# Side-chain swaps in a minibinder against a nucleotidyl transferase domain protein

The target is a polymerase nucleotidyl transferase domain-containing protein.

Target sequence: MAWKVFRHAYAQPGRRSALIAELERLIDVLAPVAVVESLLVGGSFLDGRVRAPKDIDCGVFYRAVAGDAAPSGGLAAALGEAVRVARPRGVDARLVPVDAGAEVLIRMSAFLTNLYLAERPAAAGAGRGLLLVSMTREG

Starting minibinder sequence: NKKKEKAKKLMEKALKEAKKKGFNVDTLKILLTANYKSAKDDDESLEDFIKMLYFVFFGPDAEEFEKQ

The predicted pose of the binder on its target:
């Protein structure tokens, strides 16, 4: 699903649109130091039976901005601060580097899949999935 | 704080494992440091971070083996 389509699907005023606005704020804060390539959305946000989810759970798949001005200590601080500040705003973001190695990407994706599916009441009868959102040029 | 010290030691082990496997250690050091900074003030977040480190770098059962 493209980012633009995802935002439109939850554009109705309410808790979900507020959470998407805070997620967009996180993406904007990250942009100078990390390009977000995709999001793995999970949790009660996707559950149609939940009227007002507390937060939005997402894996944030990123690539660090290549450049001269990114000392590793400064980048780690910027990433950690962005995630920490977003959490009380309702964004439970977990960063995944897309360029640390294929096994890393696979294992982190599997970890988040297990985590987000385990947070779901299984008794709902209707599957709550995971949603992969692309930050491609279409969005 | 024992959970913080466990997390720090496990991060060091994870980076050594990453080097052995030929992963991008510089990228992972940045990520793991960022994750620690975002988790260090909350025990639940620290436990989740520790679980992620075991799962990603050592296998899903490695934390259980260490307790033995």
């Amino acid at each position: 699903m493209a980012w633009k389509v995802f935002r439109h699907a939850y554009a109705q005023p309410g808790r979900r649109s507020a959470l998407i606005a805070e997620l967009e704020r996180l993406i904007d804060v990250l942009a100078p130091v990390a390009v977000v390539e995709s999001l793995l959305v999970g949790g009660s946000f996707l559950d149609g039976r939940v009227r007002a989810p507390k937060d939005i759970d997402c894996g944030v798949f990123y690539r660090a901005v290549a450049g001269d001005a990114a000392p590793s200590g400064g980048l780690a601080a910027a990433l950690g601060e962005a995630v920490r500040v977003a959490r009380p705003r309702g964004v439970d973001a977990r960063l995944v580097p897309v360029d640390a190695g294929a096994e890393v990407l696979i294992r982190m994706s599997a970890f988040l899949t297990n985590l987000y599916l385990a947070e779901r009441p299984a008794a709902a009868g209707a599957g709550r999935g995971l949603l992969l959102v692309s930050m491609t040029r279409e969005g | 704080n024992k959970k913080k010290e466990k997390a720090k030691k496990l991060m060091e082990k994870a980076l050594k494992e990453a080097k052995k496997k030929g992963f991008n250690v510089d990228t992972l050091k940045i990520l793991l440091t960022a994750n620690y900074k975002s988790a260090k003030d909350d025990d639940e977040s620290l436990e989740d971070f520790i679980k992620m480190l075991y799962f990603v770098f050592f296998g899903p059962d490695a934390e259980e083996f260490e307790k033995q």

Every structure and binding outcome described here is predicted by computation, and none is measured.

Trial 1. The binder swaps K21→D + V56→I rank far lower than the starting design, which remains the reference, the best design so far. In the reference, binder K21 forms a salt bridge with target E103, and binder V56 rests against target R107 and M108. The variant cannot be placed reliably. Aspartate may repel E103, or the larger isoleucine may crowd its site.

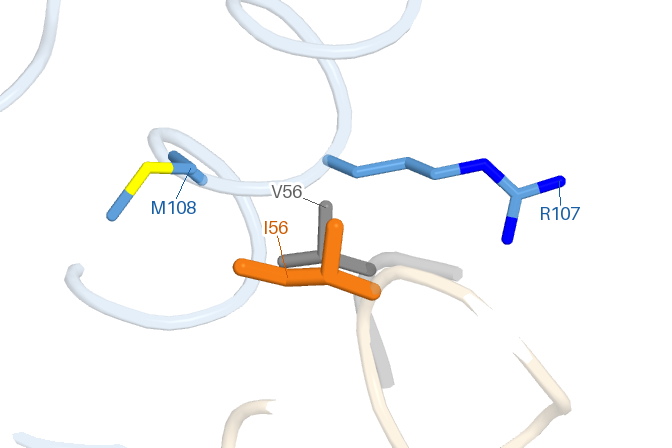
Binder V56→I beside target R107 and M108, with the old side chain gray, the new one orange and target residues blue. Dashes in these pictures mark polar contacts in a single prediction; some don't hold up in repeat predictions, and the text doesn't count them.

Trial 2. With L31→A + D48→H + F55→R, predicted affinity is far lower. Originally, binder L31 lies among target Y62, L95, P97 and M108, binder D48 pairs with target R94, and binder F55 covers target R107, A110 and F111. No dependable complex emerges. Each swap is a plausible cause, since they respectively remove nonpolar bulk, remove a complementary charge and bring positive charge near R107.

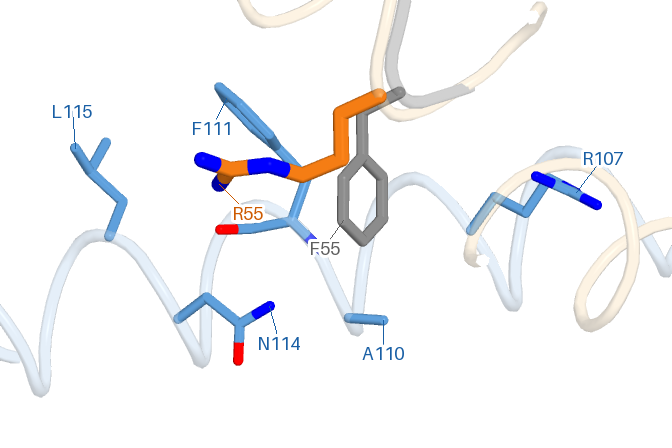
Binder F55→R, overlaid on the reference pose, with target R107, A110 and F111.

Trial 3. S38→A + A62→I is far inferior by the score. Binder S38 touches target G80, and alanine keeps that contact while also reaching target V83. Binder position 62 has no consistent partner before or after. These contacts do not explain the decline.

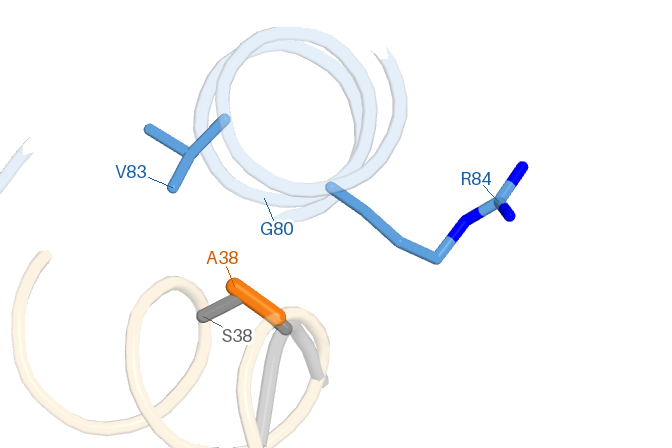
Binder S38→A near target G80, V83 and R84.

Trial 4. The variant I30→E + A34→I + D48→E is expected to be a much weaker binder. In the reference, binder I30 meets target S72, L75 and A76, while binder A34 fits against target A76 and L79. The variant's placement is uncertain. Charge at 30 or bulk at 34 may suit this largely nonpolar surface poorly, and a longer acid at 48 could disturb the bridge to target R94.

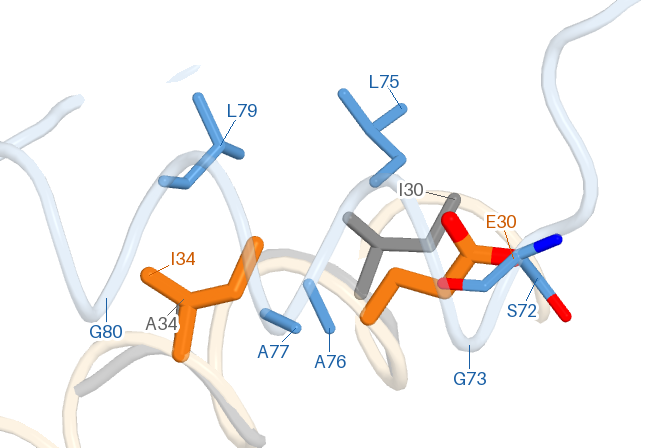
Binder I30→E + A34→I, overlaid on the reference pose, with target S72, L75, A76 and L79.

Trial 5. After K21→R + L31→Y + M52→Q, the modelled interaction gets much weaker. Binder R21 preserves the bridge to target E103. Binder Y31 retains target L95 and P97 but loses Y62 and M108, while binder Q52 keeps target F111 and adds M108. A rigid ring at 31 may fit poorly, or the amide at 52 may be costly to bury among nonpolar neighbours.

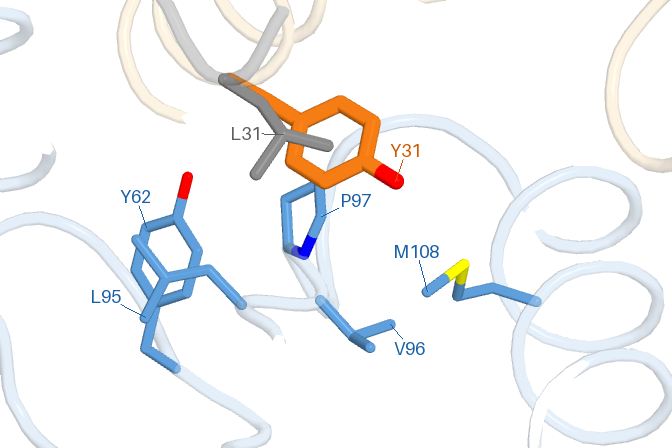
Binder L31→Y among target Y62, L95, P97 and M108.

Trial 6. A34→N + G59→E ranks far lower. Binder A34 originally presents a methyl group to target A76 and L79, whereas binder G59 only grazes target R107. With no reliable arrangement for the variant, one can only infer that asparagine may be too large or polar here, and the glutamate could also contribute.

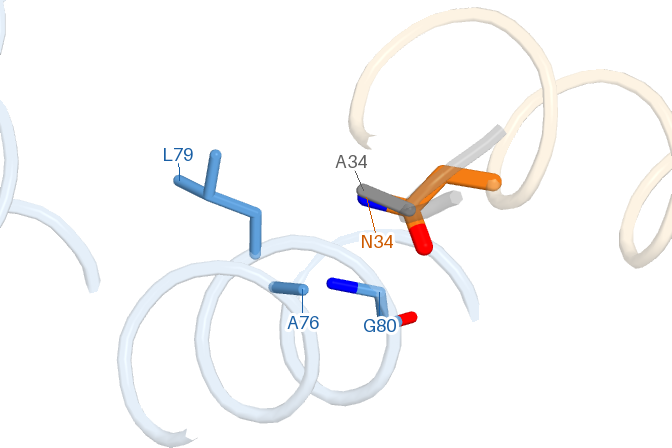
Binder A34→N facing target A76, L79 and G80.

Trial 7. Predicted affinity is much lower for T27→F + M52→W + V56→L. In the reference, binder T27 sits on target P97 and A100, binder M52 on target F111, and binder V56 on target R107 and M108. The variant finds no convincing binding geometry. Every swap enlarges a side chain already in contact, which suggests overcrowding.

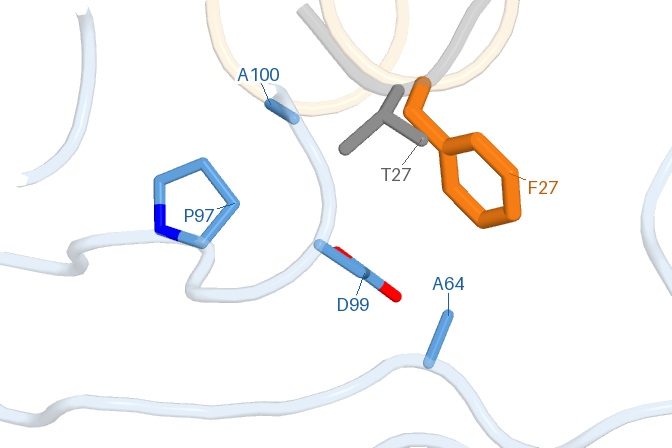
Binder T27→F beside target P97, D99 and A100.

Trial 8. L31→M + S38→A ranks higher and becomes the reference. Binder M31 keeps target P97 and M108 but gives up Y62 and L95, and binder N35 now hydrogen bonds to the L95 backbone. Binder A38 exchanges target G80 for V83 and R84, with a backbone hydrogen bond to R87. Binder M52 also gains target M108. Flexible methionine may let the binder's second helix settle differently. S38→A also appears in trial 3, so it is no guarantee of a gain, and neither swap is tested alone.

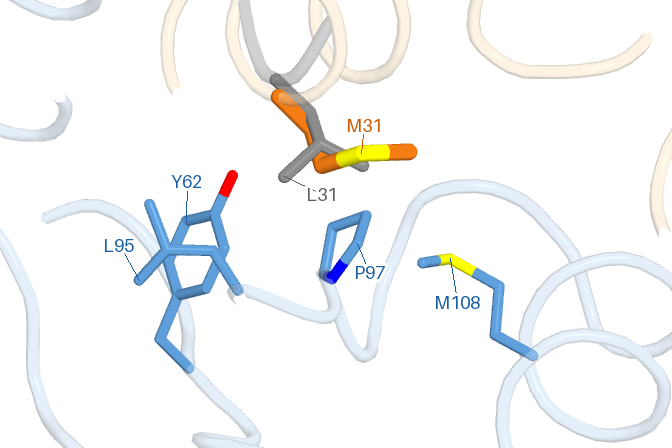
Binder L31→M among target Y62, L95, P97 and M108.

Trial 9. F23→Y + D26→A + I30→V is superior by the score, and all three swaps are carried forward. Binder Y23, in a loop, keeps the ring's contacts with target E103 and V104 and adds a hydrogen bond to E103. Binder V30 still meets target S72, L75 and A76, and binder position 26 has no lasting contact in either form. The tyrosine hydroxyl is a plausible, though not isolated, source of the gain.

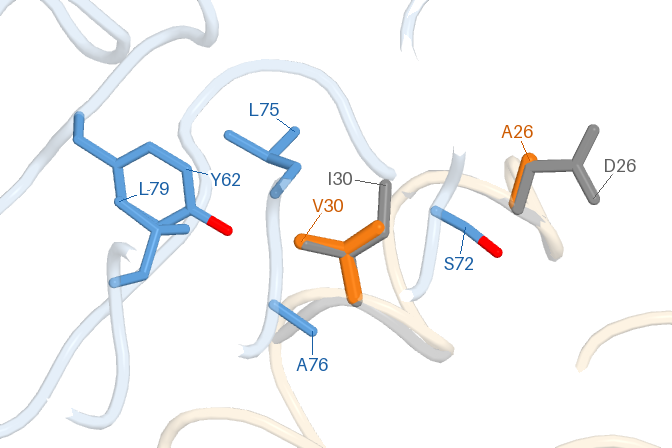
Binder I30→V + D26→A with target S72, L75 and A76.

Trial 10. T27→V + K37→E + K51→I leaves predicted affinity about the same, and the reference stands. Binder V27, similar in shape to threonine, holds target P97 and A100 and also touches D99. Binder I51 lies on target F111 as lysine does, and binder position 37 stays marginal, although binder F55 loses its packing against target R107. Shape seems to matter more than polarity at 27.

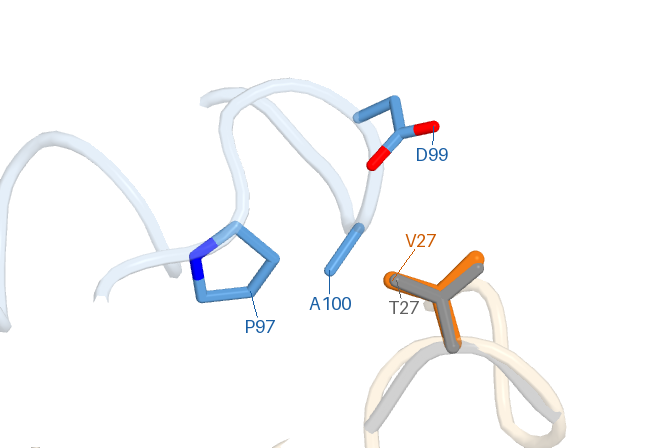
Binder T27→V against target P97, D99 and A100.

Trial 11. The modelled interaction gets weaker with M52→L + F55→M. On the binder's third helix, L52 retains target M108 and F111. Binder M55 keeps target A110 and F111 and the backbone hydrogen bond to R107, but no longer packs against that arginine. The backbone bond from binder N24 to target A100 disappears, as does binder K51's contact with F111. Losing the broad ring at 55 may be responsible, though branching at 52 cannot be excluded.

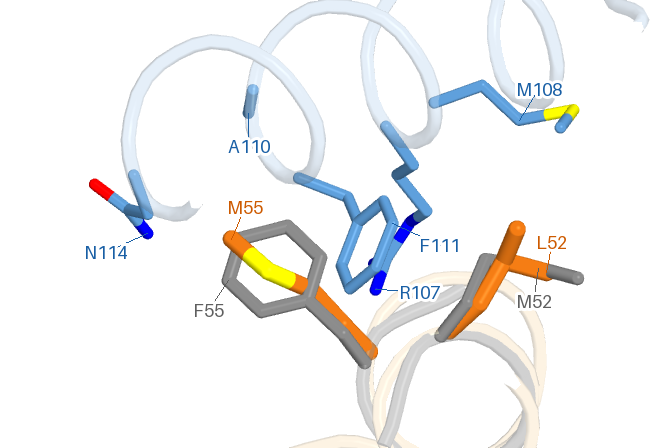
Binder F55→M + M52→L with target R107, M108, A110 and F111.

Trial 12. N1→S + L28→V + T33→E is expected to be a stronger binder and becomes the reference. Binder V28 only brushes target A100 and V104, and binder E33 only brushes target G73 and A76, so both sit more loosely than their predecessors. Binder position 1 remains unengaged. Binder A38 loses target R84, but binder K37 now lies against target A77 and forms a salt bridge with E81. The benefit may therefore be indirect, arising from a small shift of the second helix.

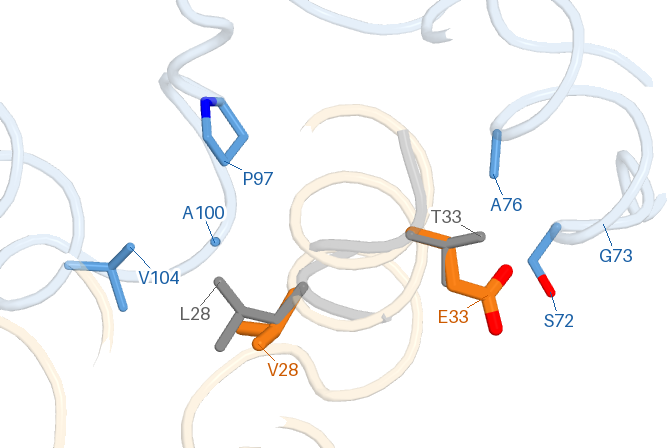
Binder L28→V + T33→E with target G73, A76, A100 and V104.

Trial 13. K37→I + A62→I + E66→K ranks about level with the reference and is not kept. Binder I37 covers target A77, G80 and E81 as lysine does, without the salt bridge. Binder positions 62 and 66 have no stable partners, while binder V30 and F55 lose packing against target S72 and R107, respectively. Nonpolar contact at 37 may offset the missing charge pair.

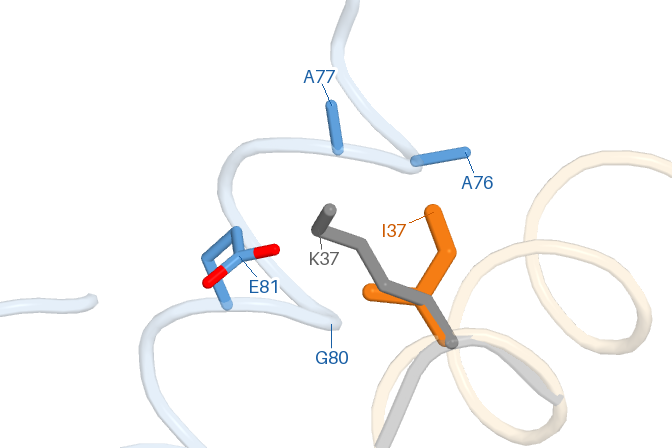
Binder K37→I beside target A77, G80 and E81.

Trial 14. For K37→I + E44→K, predicted affinity is essentially unchanged, so the reference stays. Binder I37 again keeps the packing while giving up the bridge to target E81, and binder A38 gains target G80. The charge reversal at binder position 44 involves no persistent contact. This supports the inference that the bridge is replaceable.

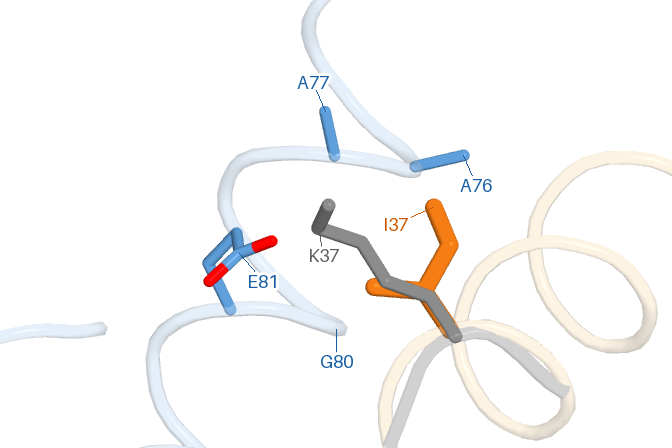
Binder K37→I with target A76, A77, G80 and E81.

Trial 15. By the score, N35→D + M52→F is far inferior. Binder D35 loses both the packing and the backbone hydrogen bond that asparagine makes with target L95. Binder F52 still touches target M108 and F111. Binder K37 comes away from target G80 and E81, although binder K21 regains its bridge to target E103. Aspartate lacks asparagine's hydrogen bond donor, a likely cost, but the ring at 52 may also displace the binder.

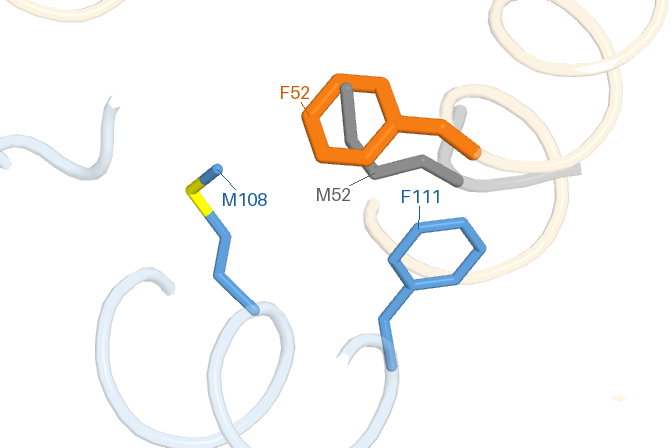
Binder M52→F against target M108 and F111.

Trial 16. K37→E + M52→D makes the modelled interaction much weaker. Binder E37 loses the packing and salt bridge with target E81, plausibly through repulsion, and merely skims target G80 and R84. Binder D52 keeps target F111 and pairs with target R94, but both it and binder M31 lose target M108. Glutamate at 37 is tolerated in trial 10, before the bridge forms, so the cost may lie in that newer contact or in placing charge at 52.

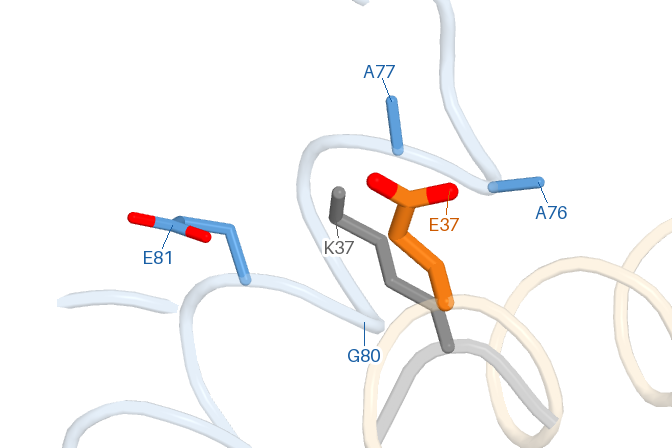
Binder K37→E near target A77, G80 and E81.

Trial 17. The combination K37→F + A39→Y + M52→Y ranks far lower. Binder F37 keeps target A77, G80 and E81 without the salt bridge, and binder position 39, previously peripheral, gains a hydrogen bond to the backbone of target A93. However, binder Y52 and M31 both lose target M108, and binder N35 separates from target L95. The added rings may wedge the centre of the interface apart.

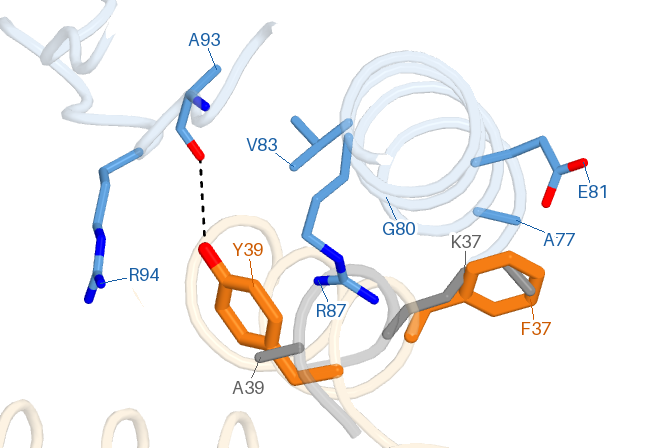
Binder K37→F + A39→Y with target A77, G80, E81, R87 and A93.

Trial 18. With K37→I + S45→D + A62→I, predicted affinity is about the same, and the swaps are not retained. Binder D45 forms salt bridges with target R87 and R94, where serine only grazes R87, but it also approaches the like-charged target D92. Binder I37 keeps target A77 and G80 and loses E81. These gains and losses may cancel.

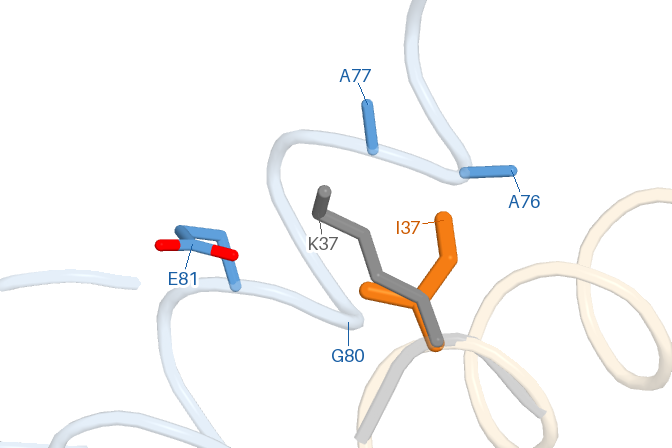
Binder K37→I alongside target A76, A77, G80 and E81.

The best design overall is that of trial 12, which carries N1→S + F23→Y + D26→A + L28→V + I30→V + L31→M + T33→E + S38→A. It ranks far higher than the starting design, and its interface is predicted with confidence.

Final minibinder sequence: SKKKEKAKKLMEKALKEAKKKGYNVATVKVMLEANYKAAKDDDESLEDFIKMLYFVFFGPDAEEFEKQ

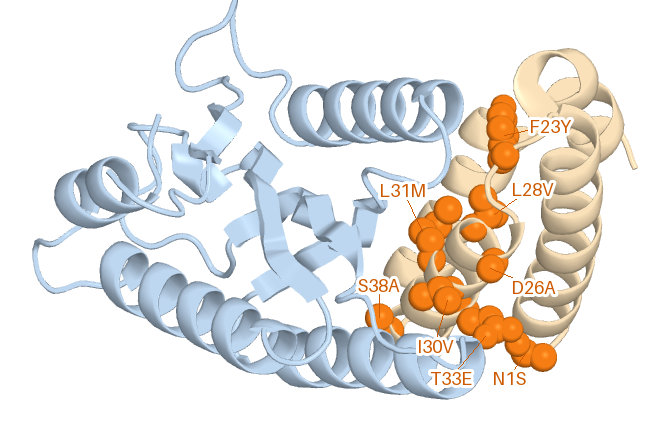
The whole final complex, with the target pale blue, the binder pale orange and side chains that differ from the start as orange spheres.

Against this target, the predictions favor a nonpolar centre of moderate bulk, although grouped swaps make each positional preference an inference. Flexible binder M31 and M52 together cover target P97, M108 and F111, supported by aromatic F55 and compact V56 on the binder. Small side chains suit binder positions 30, 34 and 38, along the target helix from S72 to R87, and threonine or valine suits binder position 27.

Around that centre, the predictions favor well-placed polar groups: binder Y23 to target E103, the backbone of binder N24 to target A100, binder N35 to the backbone of target L95, and binder D48 to target R94. Lysine or isoleucine serves at binder position 37. The predictions disfavor designs with rings at binder positions 27, 31 or 52, acids at 30, 35 or 52, larger residues at 34, or no ring at 55. Every variant that replaces binder M52 ranks lower, and new polar contacts do not rescue those that lose hold of target M108 or L95.